# Antibody Fv design against a pentatricopeptide repeat protein

A lone histidine stood among the charged and aromatic side chains of a mostly helical site on the target, a pentatricopeptide repeat-containing protein from Acereae. All structures here were predicted, and each effect came from comparing computed interfaces, not from measurement.

Target sequence: MLNQGVHPTTVTFNVLLDELCKSGKMDEANMLYKLMIHRGVQPNTYTYNILMDGYCLVGRIHEADKLFVSMASKGFMPNVVSYNILIDGYCNNKKVDEAMNLYREMISKGIRPDVVNYNTLLISLFNVGRVGDARKLFDEMQVNDVAS

Starting Fv: VH: EVQLQESGPSLVKPSQTLSLTCSVTGDESMEKNWSWIRKFPGNKLEYMGYIEKDGNDYYHPSLKSRISITRDTSKNQYYLQLNSVTTEDTATYYCASDDDDVWGAGTTVTVSS VL: DIVLTQSPATLSVTPGDSVSLSCRASQSSTRNWHWYQQKSHESPRLLIKYGKEKPSGIPSRFSGSGSGTDFTLSINSVETEDFGMYFCQQANGPPDTFGGGTKLEIK

A model of the two together, with the target as the first chain:
Amino acid sequence: MLNQGVHPTTVTFNVLLDELCKSGKMDEANMLYKLMIHRGVQPNTYTYNILMDGYCLVGRIHEADKLFVSMASKGFMPNVVSYNILIDGYCNNKKVDEAMNLYREMISKGIRPDVVNYNTLLISLFNVGRVGDARKLFDEMQVNDVAS
Amino acid sequence: EVQLQESGPSLVKPSQTLSLTCSVTGDESMEKNWSWIRKFPGNKLEYMGYIEKDGNDYYHPSLKSRISITRDTSKNQYYLQLNSVTTEDTATYYCASDDDDVWGAGTTVTVSS
Amino acid sequence: DIVLTQSPATLSVTPGDSVSLSCRASQSSTRNWHWYQQKSHESPRLLIKYGKEKPSGIPSRFSGSGSGTDFTLSINSVETEDFGMYFCQQANGPPDTFGGGTKLEIK
């Protein structure tokens, strides 16, 4: 459909993908994503964030991470939301060291963490009893003037 | 249970095209990324590239002008083509599945006059 | 490209020794680390994935650790079947890259 009829757009696919992912229906989401590509409808950063969040919801954190890493080779730069999705995913899977590594990666790439990033990490550190690390992170948050 | 087997010529002349086949058994799923890796004399490994289930591909930048990775889903086969080979392309070539954590047995290719 | 530097290049040990193999990355934030073993005339075998996870069937004497740019494969009480080549891999920044390898050999 080049220009004369109604065709699903990136927004249309993203709405449907988001619904499937939020329901944990990742097999169906992947089939719909495959259809999106087959139809020549271009994904965007939001498309990949939706899929990553879906993988995190069902506990498939390494698949979310693979998608995160591949975004650049697909022409899309991870943003603050991309990092927050993956950080939250690692925290919820009790992989706080990996989440902290992502936080450091964010900083090194010049992407500023927001209050959601800091709160997710702080809660995770407290929950595993790493109070000293949580204090250091809270001090970084205050120095960077991030509202809590 | 997934098994991968590389096949193709063991000797190729410089300037020719190297063509290798990866045959997959034990899994007919289209849900995977399939990779080619090579090991040079001296045990150096190079990740050559992959093809995704959707046909998107990625190639190592140093190979991008002369490499092609393709598939035939009806045969459960994945292919590597490397054009304009030189003696520097002498290596053991492996196909691999990242999703199954398995590599093929490898096939040694010598590029020589 | 992310360069992985493995050390030592060769490690000579007696069975029963405990050893550590080092892999250092040129860039931080490596979560997708993998370790492979390759014995003579065999295909590479995944030993450790994602820094510290073990695939089914990998003996308990193998473990992975590390963070940032420095990662370690540990073999507690080396067995004769463990001699061979060991490679680290990163899958965090395309292209995927491998270390130069460490040869584990009998003393």
């Amino acid at each position: 459909m080049l220009n004369q009829g109604v065709h699903p757009t990136t927004v249309t696919f993203n709405v449907l993908l988001d619904e499937l992912c939020k329901s944990g229906k990742m097999d169906e989401a992947n089939m719909l994503y495959k259809l999106m590509i087959h139809r020549g409808v271009q994904p965007n950063t939001y498309t990949y964030n939706i899929l990553m969040d879906g993988y995190c919801l069902v506990g498939r954190i390494h698949e979310a991470d693979k998608l995160f890493v591949s975004m650049a080779s697909k022409g899309f730069m991870p943003n603050v939301v991309s990092y927050n999705i993956l950080i939250d995913g690692y925290c919820n899977n009790k992989k706080v060291d990996e989440a902290m590594n992502l936080y450091r990666e964010m900083i090194s790439k010049g992407i500023r963490p927001d209050v959601v990033n800091y709160n997710t990490l702080l809660i995770s550190l407290f929950n595993v009893g790493r109070v000293g690390d949580a204090r250091k992170l809270f001090d970084e948050m205050q120095v960077n003037d991030v509202a809590s | 249970e997934v098994q991968l087997q590389e096949s193709g010529p063991s000797l190729v002349k410089p300037s020719q095209t190297l063509s290798l086949t990866c045959s997959v058994t034990g899994d007919e799923s289209m849900e995977k990324n399939w990779s080619w890796i090579r090991k040079f004399p001296g045990n150096k490994l190079e990740y050559m590239g992959y093809i995704e289930k959707d046909g998107n591909d990625y190639y190592h930048p140093s190979l991008k002008s002369r490499i092609s990775i393709t598939r035939d889903t009806s045969k459960n086969q994945y292919y590597l083509q490397l054009n304009s080979v030189t003696t520097e392309d002498t290596a053991t070539y492996y196909c691999a599945s990242d999703d199954d954590d398995v590599w093929g047995a490898g096939t040694t290719v010598t590029v020589s006059s | 490209d992310i360069v992985l530097t493995q050390s030592p290049a060769t490690l000579s040990v007696t069975p029963g020794d405990s050893v550590s193999l080092s892999c250092r990355a040129s860039q931080s934030s490596t979560r997708n680390w993998h370790w492979y073993q390759q014995k003579s005339h065999e295909s590479p075998r995944l030993l450790i994935k994602y820094g510290k996870e073990k695939p089914s069937g990998i003996p308990s004497r193998f473990s992975g650790s590390g963070s940032g740019t420095d990662f370690t494969l540990s073999i507690n009480s080396v067995e004769t079947e463990d001699f061979g080549m060991y490679f680290c891999q990163q899958a965090n920044g395309p292209p995927d890259t491998f270390g130069g390898g460490t040869k584990l050999e009998i003393k």

Numbering is sequential along each chain. Binder residues are marked VH or VL, and unmarked residues belong to the target.

## Variant 1

With VH D54E, VL Y50A and VL K52E, the Fv was predicted to bind far more weakly than the starting design. Originally, VH Asp54 grazed Tyr33, VL Tyr50 rested on His62, and VL Lys52 formed a salt bridge with Glu98. No reliable pose emerged, but removing a ring and placing an acid opposite Glu98 were plausible costs.

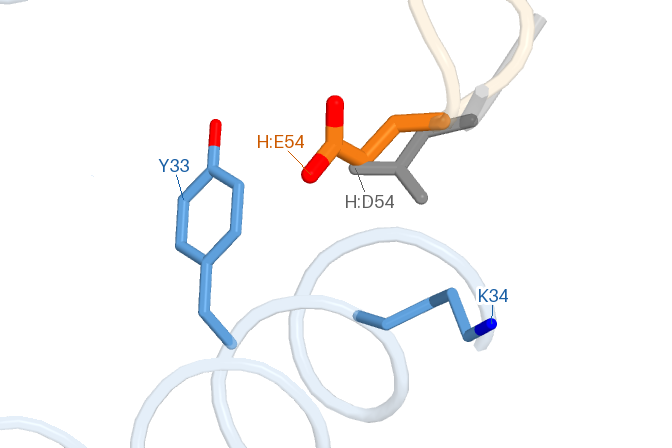
VH D54E near Tyr33 and Lys34, laid onto the earlier pose, with the old side chain gray, the new one orange and target residues blue. The close-ups each come from a single predicted structure, whose polar contacts are dashed; the text goes by what most predictions agree on, which may be fewer bonds.

## Variant 2

VH K53F, VL R31F and VL N32R tightened predicted binding and gave a new running best. VH Phe53 lay against Asn30, Tyr33 and Lys34, where lysine had only brushed Asn30. VL Phe31 kept the packing against Tyr90, Glu98 and Leu102 and added Asn101, but surrendered salt bridges to Asp65 and Glu105. VL Arg32, whose predecessor hydrogen-bonded to Asp65, took over both bridges and reached Val69. Together, the replacements seemed to add packing while preserving charge pairing.

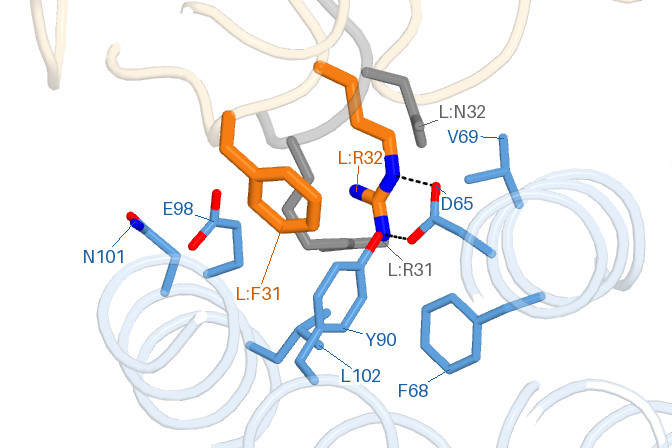
VL R31F and VL N32R among Asp65, Val69, Tyr90, Glu98, Asn101 and Leu102.

## Variant 3

Combining VH F53M, VL F31N and VL R32Y made predicted binding much weaker. The variant could not be placed with confidence. Losing both phenylalanine rings, along with the charge that paired with Asp65 and Glu105, probably undid the previous gains.

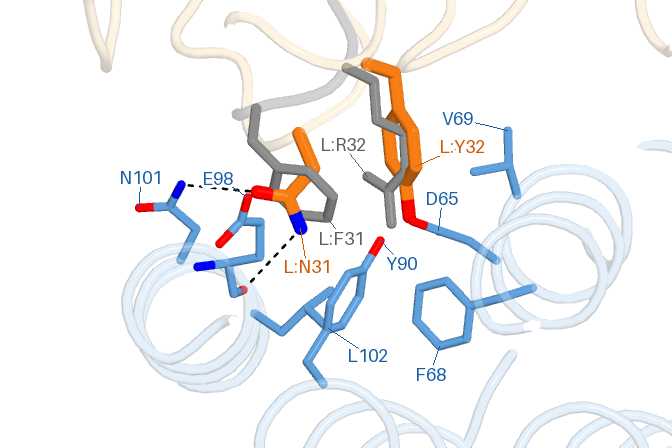
VL R32Y and VL F31N beside Asp65, Val69, Tyr90 and Leu102.

## Variant 4

The variant carrying VH E31D, VH E52D and VL E53D was predicted to bind more weakly. The shorter acids kept the bridges to Lys74 and Lys95, and VH Asp31 escaped the like charge of Asp27. However, VH Phe53 lost its packing with Asn30, as did VH Asp54 with Tyr33, which may have outweighed that relief.

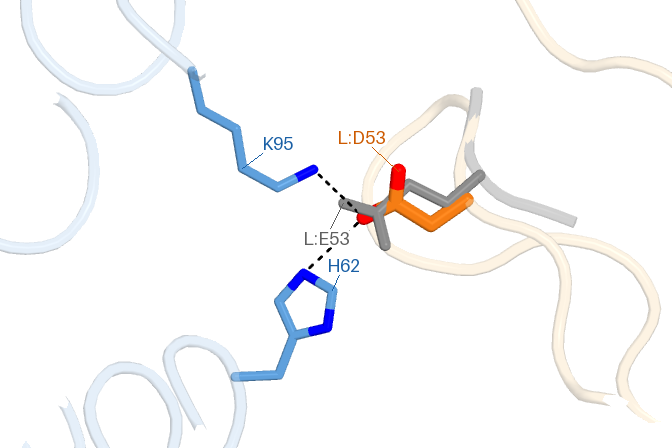
VL E53D next to His62 and Lys95.

## Variant 5

VH M30I, VH E31F, VL E53D and VL G93Q together weakened predicted binding. VH Ile30 gained contact with Asn30, and VH Phe31 traded an unfavorable approach to Asp27 for packing against Asn30, Tyr33 and Tyr55. The VL contacts changed little. VH Asp54 reached Ile37, but the same packing was lost as in variant 4, suggesting that the new contacts came at their neighbors' expense.

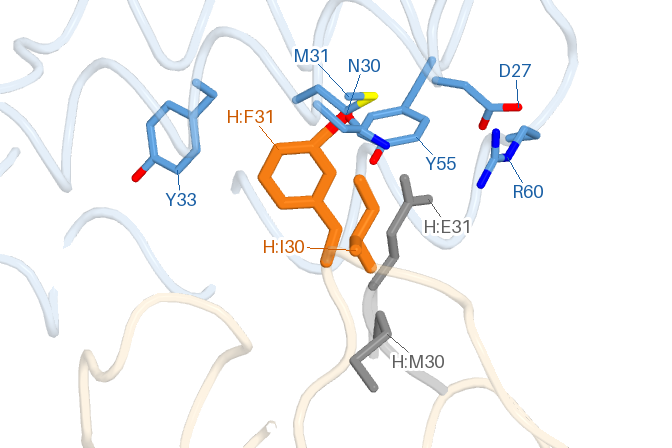
VH E31F and VH M30I near Asp27, Asn30, Tyr33 and Tyr55.

## Variant 6

After VH D54S, VH D98S and VL Y50A, the Fv was expected to bind far more weakly. VH Ser54 lay against Tyr33 and Lys34 but lacked the aspartate's hydrogen bond to Tyr33 and bridge to Lys74. VL Ala50 no longer covered His62, while VH position 98 remained marginal. Either loss could have mattered.

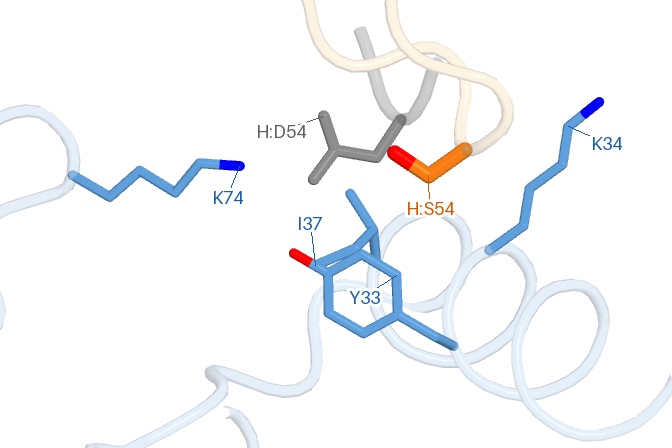
VH D54S with Tyr33, Lys34, Ile37 and Lys74.

## Variant 7

VH D54K, VL T30Y and VL Y50L produced a large drop in predicted affinity. There was no trustworthy pose to inspect. VL Thr30 had been peripheral, so likelier causes were a positive charge facing Lys74 and the loss of the ring on His62.

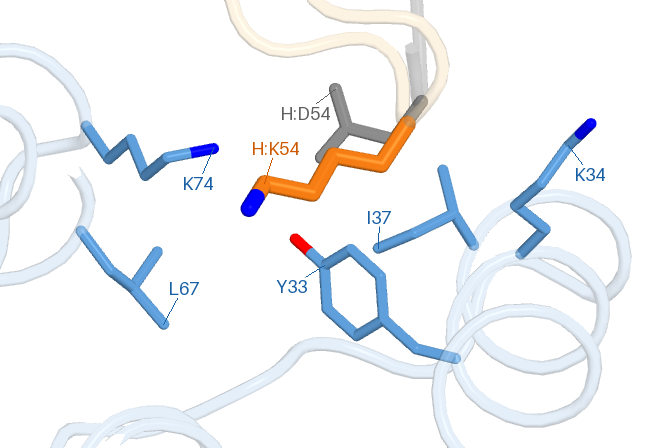
VH D54K laid onto the earlier pose, near Tyr33, Lys34 and Lys74.

## Variant 8

With VH F53Y, VL Y50Q and VL N92I, modelled binding was much weaker. VH Tyr53 retained only Lys34 of the phenylalanine's partners, VL Gln50 merely skimmed His62, and VL position 92 stayed at the fringe of Val69. Packing also lapsed between VH Asp54 and Tyr33 and between VL Arg32 and Asp65. New contacts from VH Met30 and VL Lys49 apparently failed to compensate.

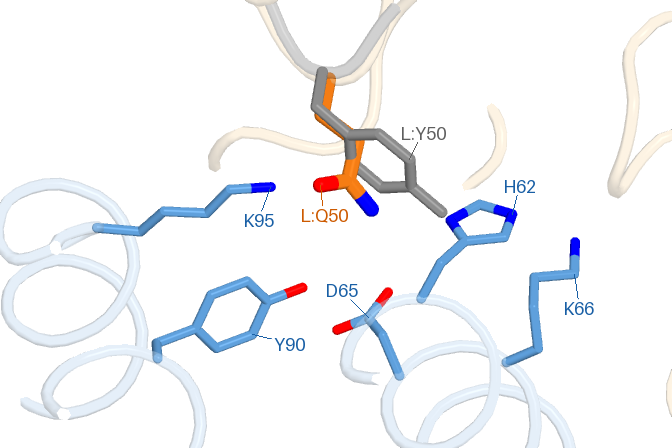
VL Y50Q beside His62, Asp65 and Tyr90.

## Variant 9

VH D54L, VL K49H and VL Y50N left predicted binding about the same and were not kept. VH Leu54 exchanged polar bonds for packing against Asn30, Tyr33 and Leu67, and VH Phe53 reached Tyr55, Glu63 and Leu67. Both VL replacements withdrew from His62, and bridges to Lys66 and Glu105 disappeared. The new packing may have offset these losses, so neither VH Asp54 nor VL Tyr50 appeared indispensable.

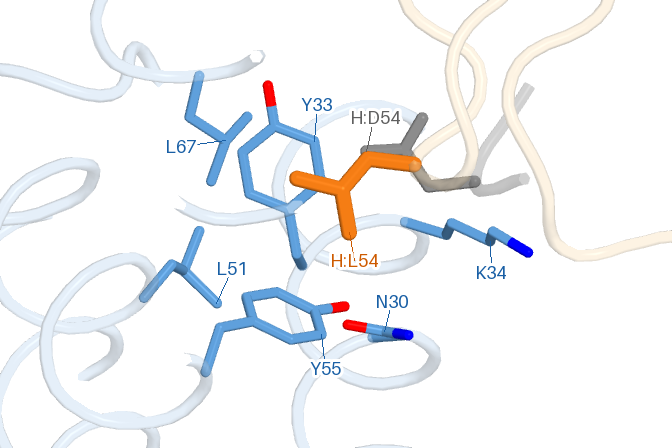
VH D54L near Asn30, Tyr33 and Leu67, with the old binder laid onto the new pose.

## Variant 10

An Fv bearing VH D98Q, VL T30H and VL R32L was predicted to bind far more weakly. Its placement was uncertain. The first two positions had made only light contact, so the leading suspect was the loss of arginine's pairing with Asp65 and Glu105.

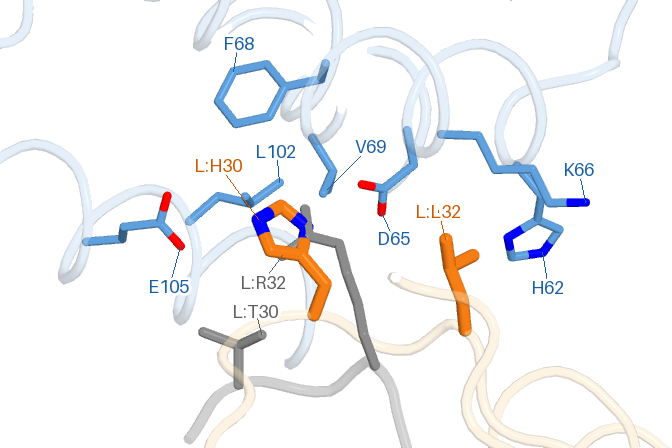
VL R32L and VL T30H near Asp65, Val69 and Glu105.

## Variant 11

With VH N56S, VL A91K and VL G93Q, the design was predicted to bind more tightly and became the running best. VH Ser56 still grazed Lys74 but left Tyr33, VL Lys91 brushed Val69 as alanine had, and VL Gln93 made no lasting contact. These small changes did not explain the gain.

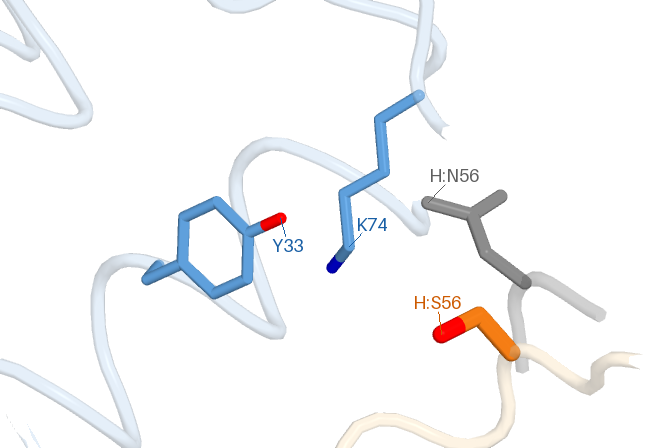
VH N56S beside Tyr33 and Lys74.

## Variant 12

VH E31K, VL Y50T and VL E53W lowered predicted affinity. VH Lys31 turned repulsion from Asp27 into a salt bridge, and VL Trp53 spread over Ile61, His62, Asn93 and Lys95. Yet the glutamate's hydrogen bond to His62 and bridge to Lys95 were gone, and VL Thr50 hardly reached His62. Those losses perhaps outweighed the added contacts.

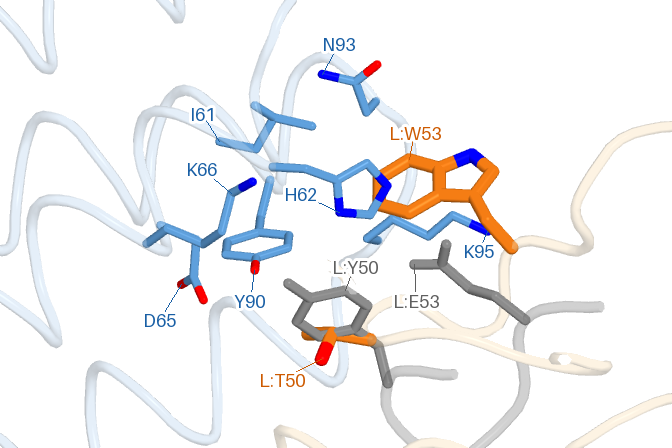
VL E53W and VL Y50T around Ile61, His62, Asn93 and Lys95.

## Variant 13

VH E52D, VL S29V and VL E53D made no clear difference to predicted binding, and the running best stood. Both shortened acids held their lysine partners, although VL Asp53 lost the hydrogen bond to His62. VL position 29 stayed off the target. VH Glu31 moved from Asp27 to pair with Lys34, possibly balancing that loss.

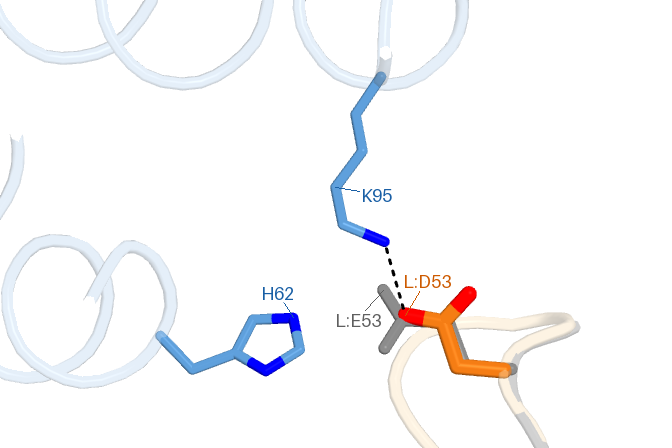
VL E53D with His62 and Lys95.

## Variant 14

Given VH D99N, VL F31W and VL E53K, the Fv was expected to bind more weakly. VL Trp31 added a hydrogen bond to Glu105, VL Lys53 paired with Glu98 where glutamate had bridged Lys95, and VH Asn99 traded Lys66 for His62 and Glu63. The pose shifted, separating VH Glu52 from Lys74 and VH Asp54 from Tyr33. Local gains thus seemed to cost contacts across the interface.

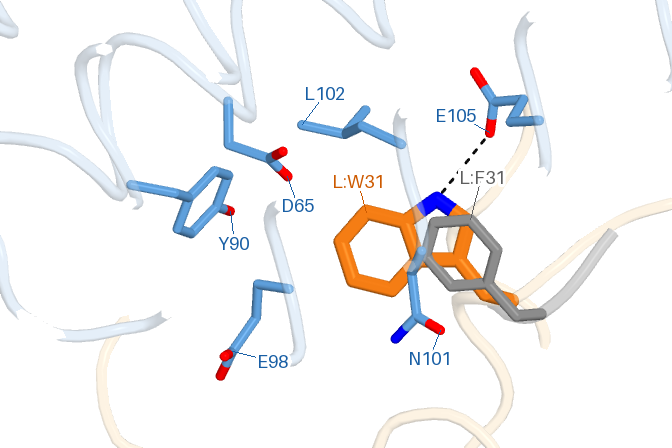
VL F31W near Tyr90, Leu102 and Glu105, with the old binder laid onto the new pose.

## Variant 15

VH E52D, VL S29V, VL T30I and VL D96W yielded tighter predicted binding and were carried forward. VL Ile30 extended threonine's contact with Glu105 to Asn101, and VL Trp96 settled against Val69, where aspartate had made no steady contact. VL Lys52 also regained its bridge to Glu98. The first two replacements changed no contacts of their own and had appeared in the neutral variant 13, which pointed to the added nonpolar packing without isolating it.

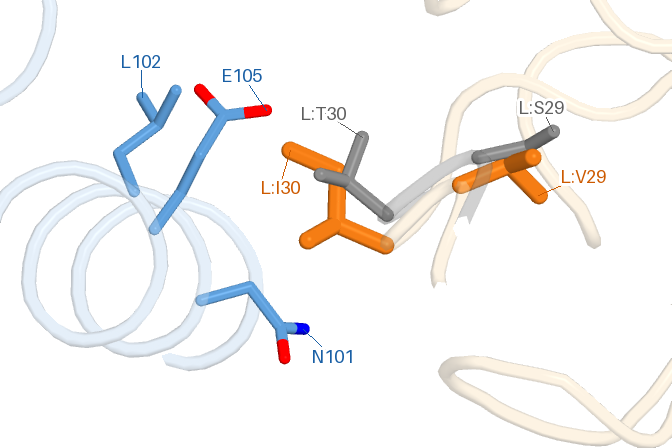
VL T30I and VL S29V near Asn101, Leu102 and Glu105.

## Variant 16

Introducing VH M30E, VH Y58N, VL R32Y and VL W96I sharply weakened predicted binding. VH Glu30 replaced packing against Lys34 with a salt bridge, and VH position 58 still only brushed Ser73. VL Tyr32 contacted Asp65, Phe68 and Val69 but offered Asp65 a hydrogen bond without a countercharge, while VL Ile96 fell short of Val69. The VL changes were the likelier causes.

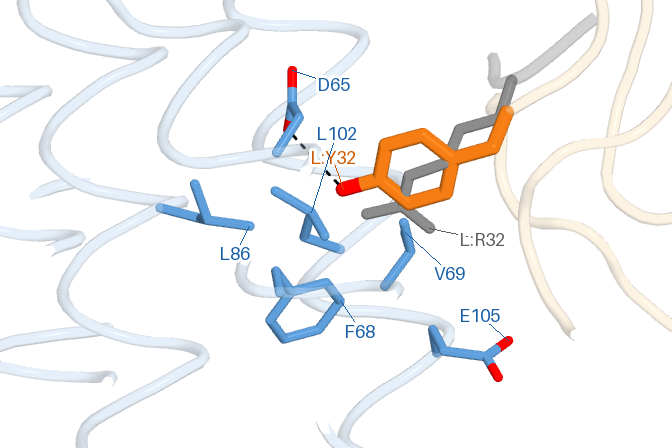
VL R32Y among Asp65, Phe68 and Val69.

## The resulting design

Variant 15 was the overall best and was predicted to bind far more tightly than the start, with a confidently modelled interface. It combined the replacements of variants 2, 11 and 15.

Final Fv: VH: EVQLQESGPSLVKPSQTLSLTCSVTGDESMEKNWSWIRKFPGNKLEYMGYIDFDGSDYYHPSLKSRISITRDTSKNQYYLQLNSVTTEDTATYYCASDDDDVWGAGTTVTVSS VL: DIVLTQSPATLSVTPGDSVSLSCRASQSVIFRWHWYQQKSHESPRLLIKYGKEKPSGIPSRFSGSGSGTDFTLSINSVETEDFGMYFCQQKNQPPWTFGGGTKLEIK

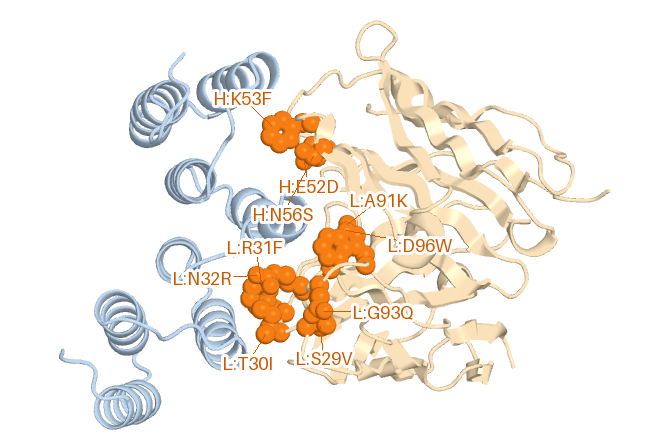
The final complex, with the target pale blue, the binder pale orange and side chains that differ from the start as orange spheres.

## What the target wanted

The predictions favored nonpolar packing flanked by matched charges, although no replacement was tested alone. On VL, that meant phenylalanine at 31 against Tyr90 and Leu102, arginine at 32 opposite Asp65, isoleucine at 30 along Asn101 and Glu105, and tryptophan at 96 on Val69. VL Tyr50 covered His62, while VL Lys52 and VL Glu53 paired with Glu98 and Lys95. On VH, they favored phenylalanine at 53 against Tyr33 and Lys34, acids at 52 and 54 for Lys74, and an acid at 99 for Lys66.

The predictions disfavored every combination that removed VL Arg32 or reversed a salt-bridging charge. Replacing VL Tyr50 was tolerated only once, alongside new VH packing, and extra bulk was disfavored when it displaced established contacts.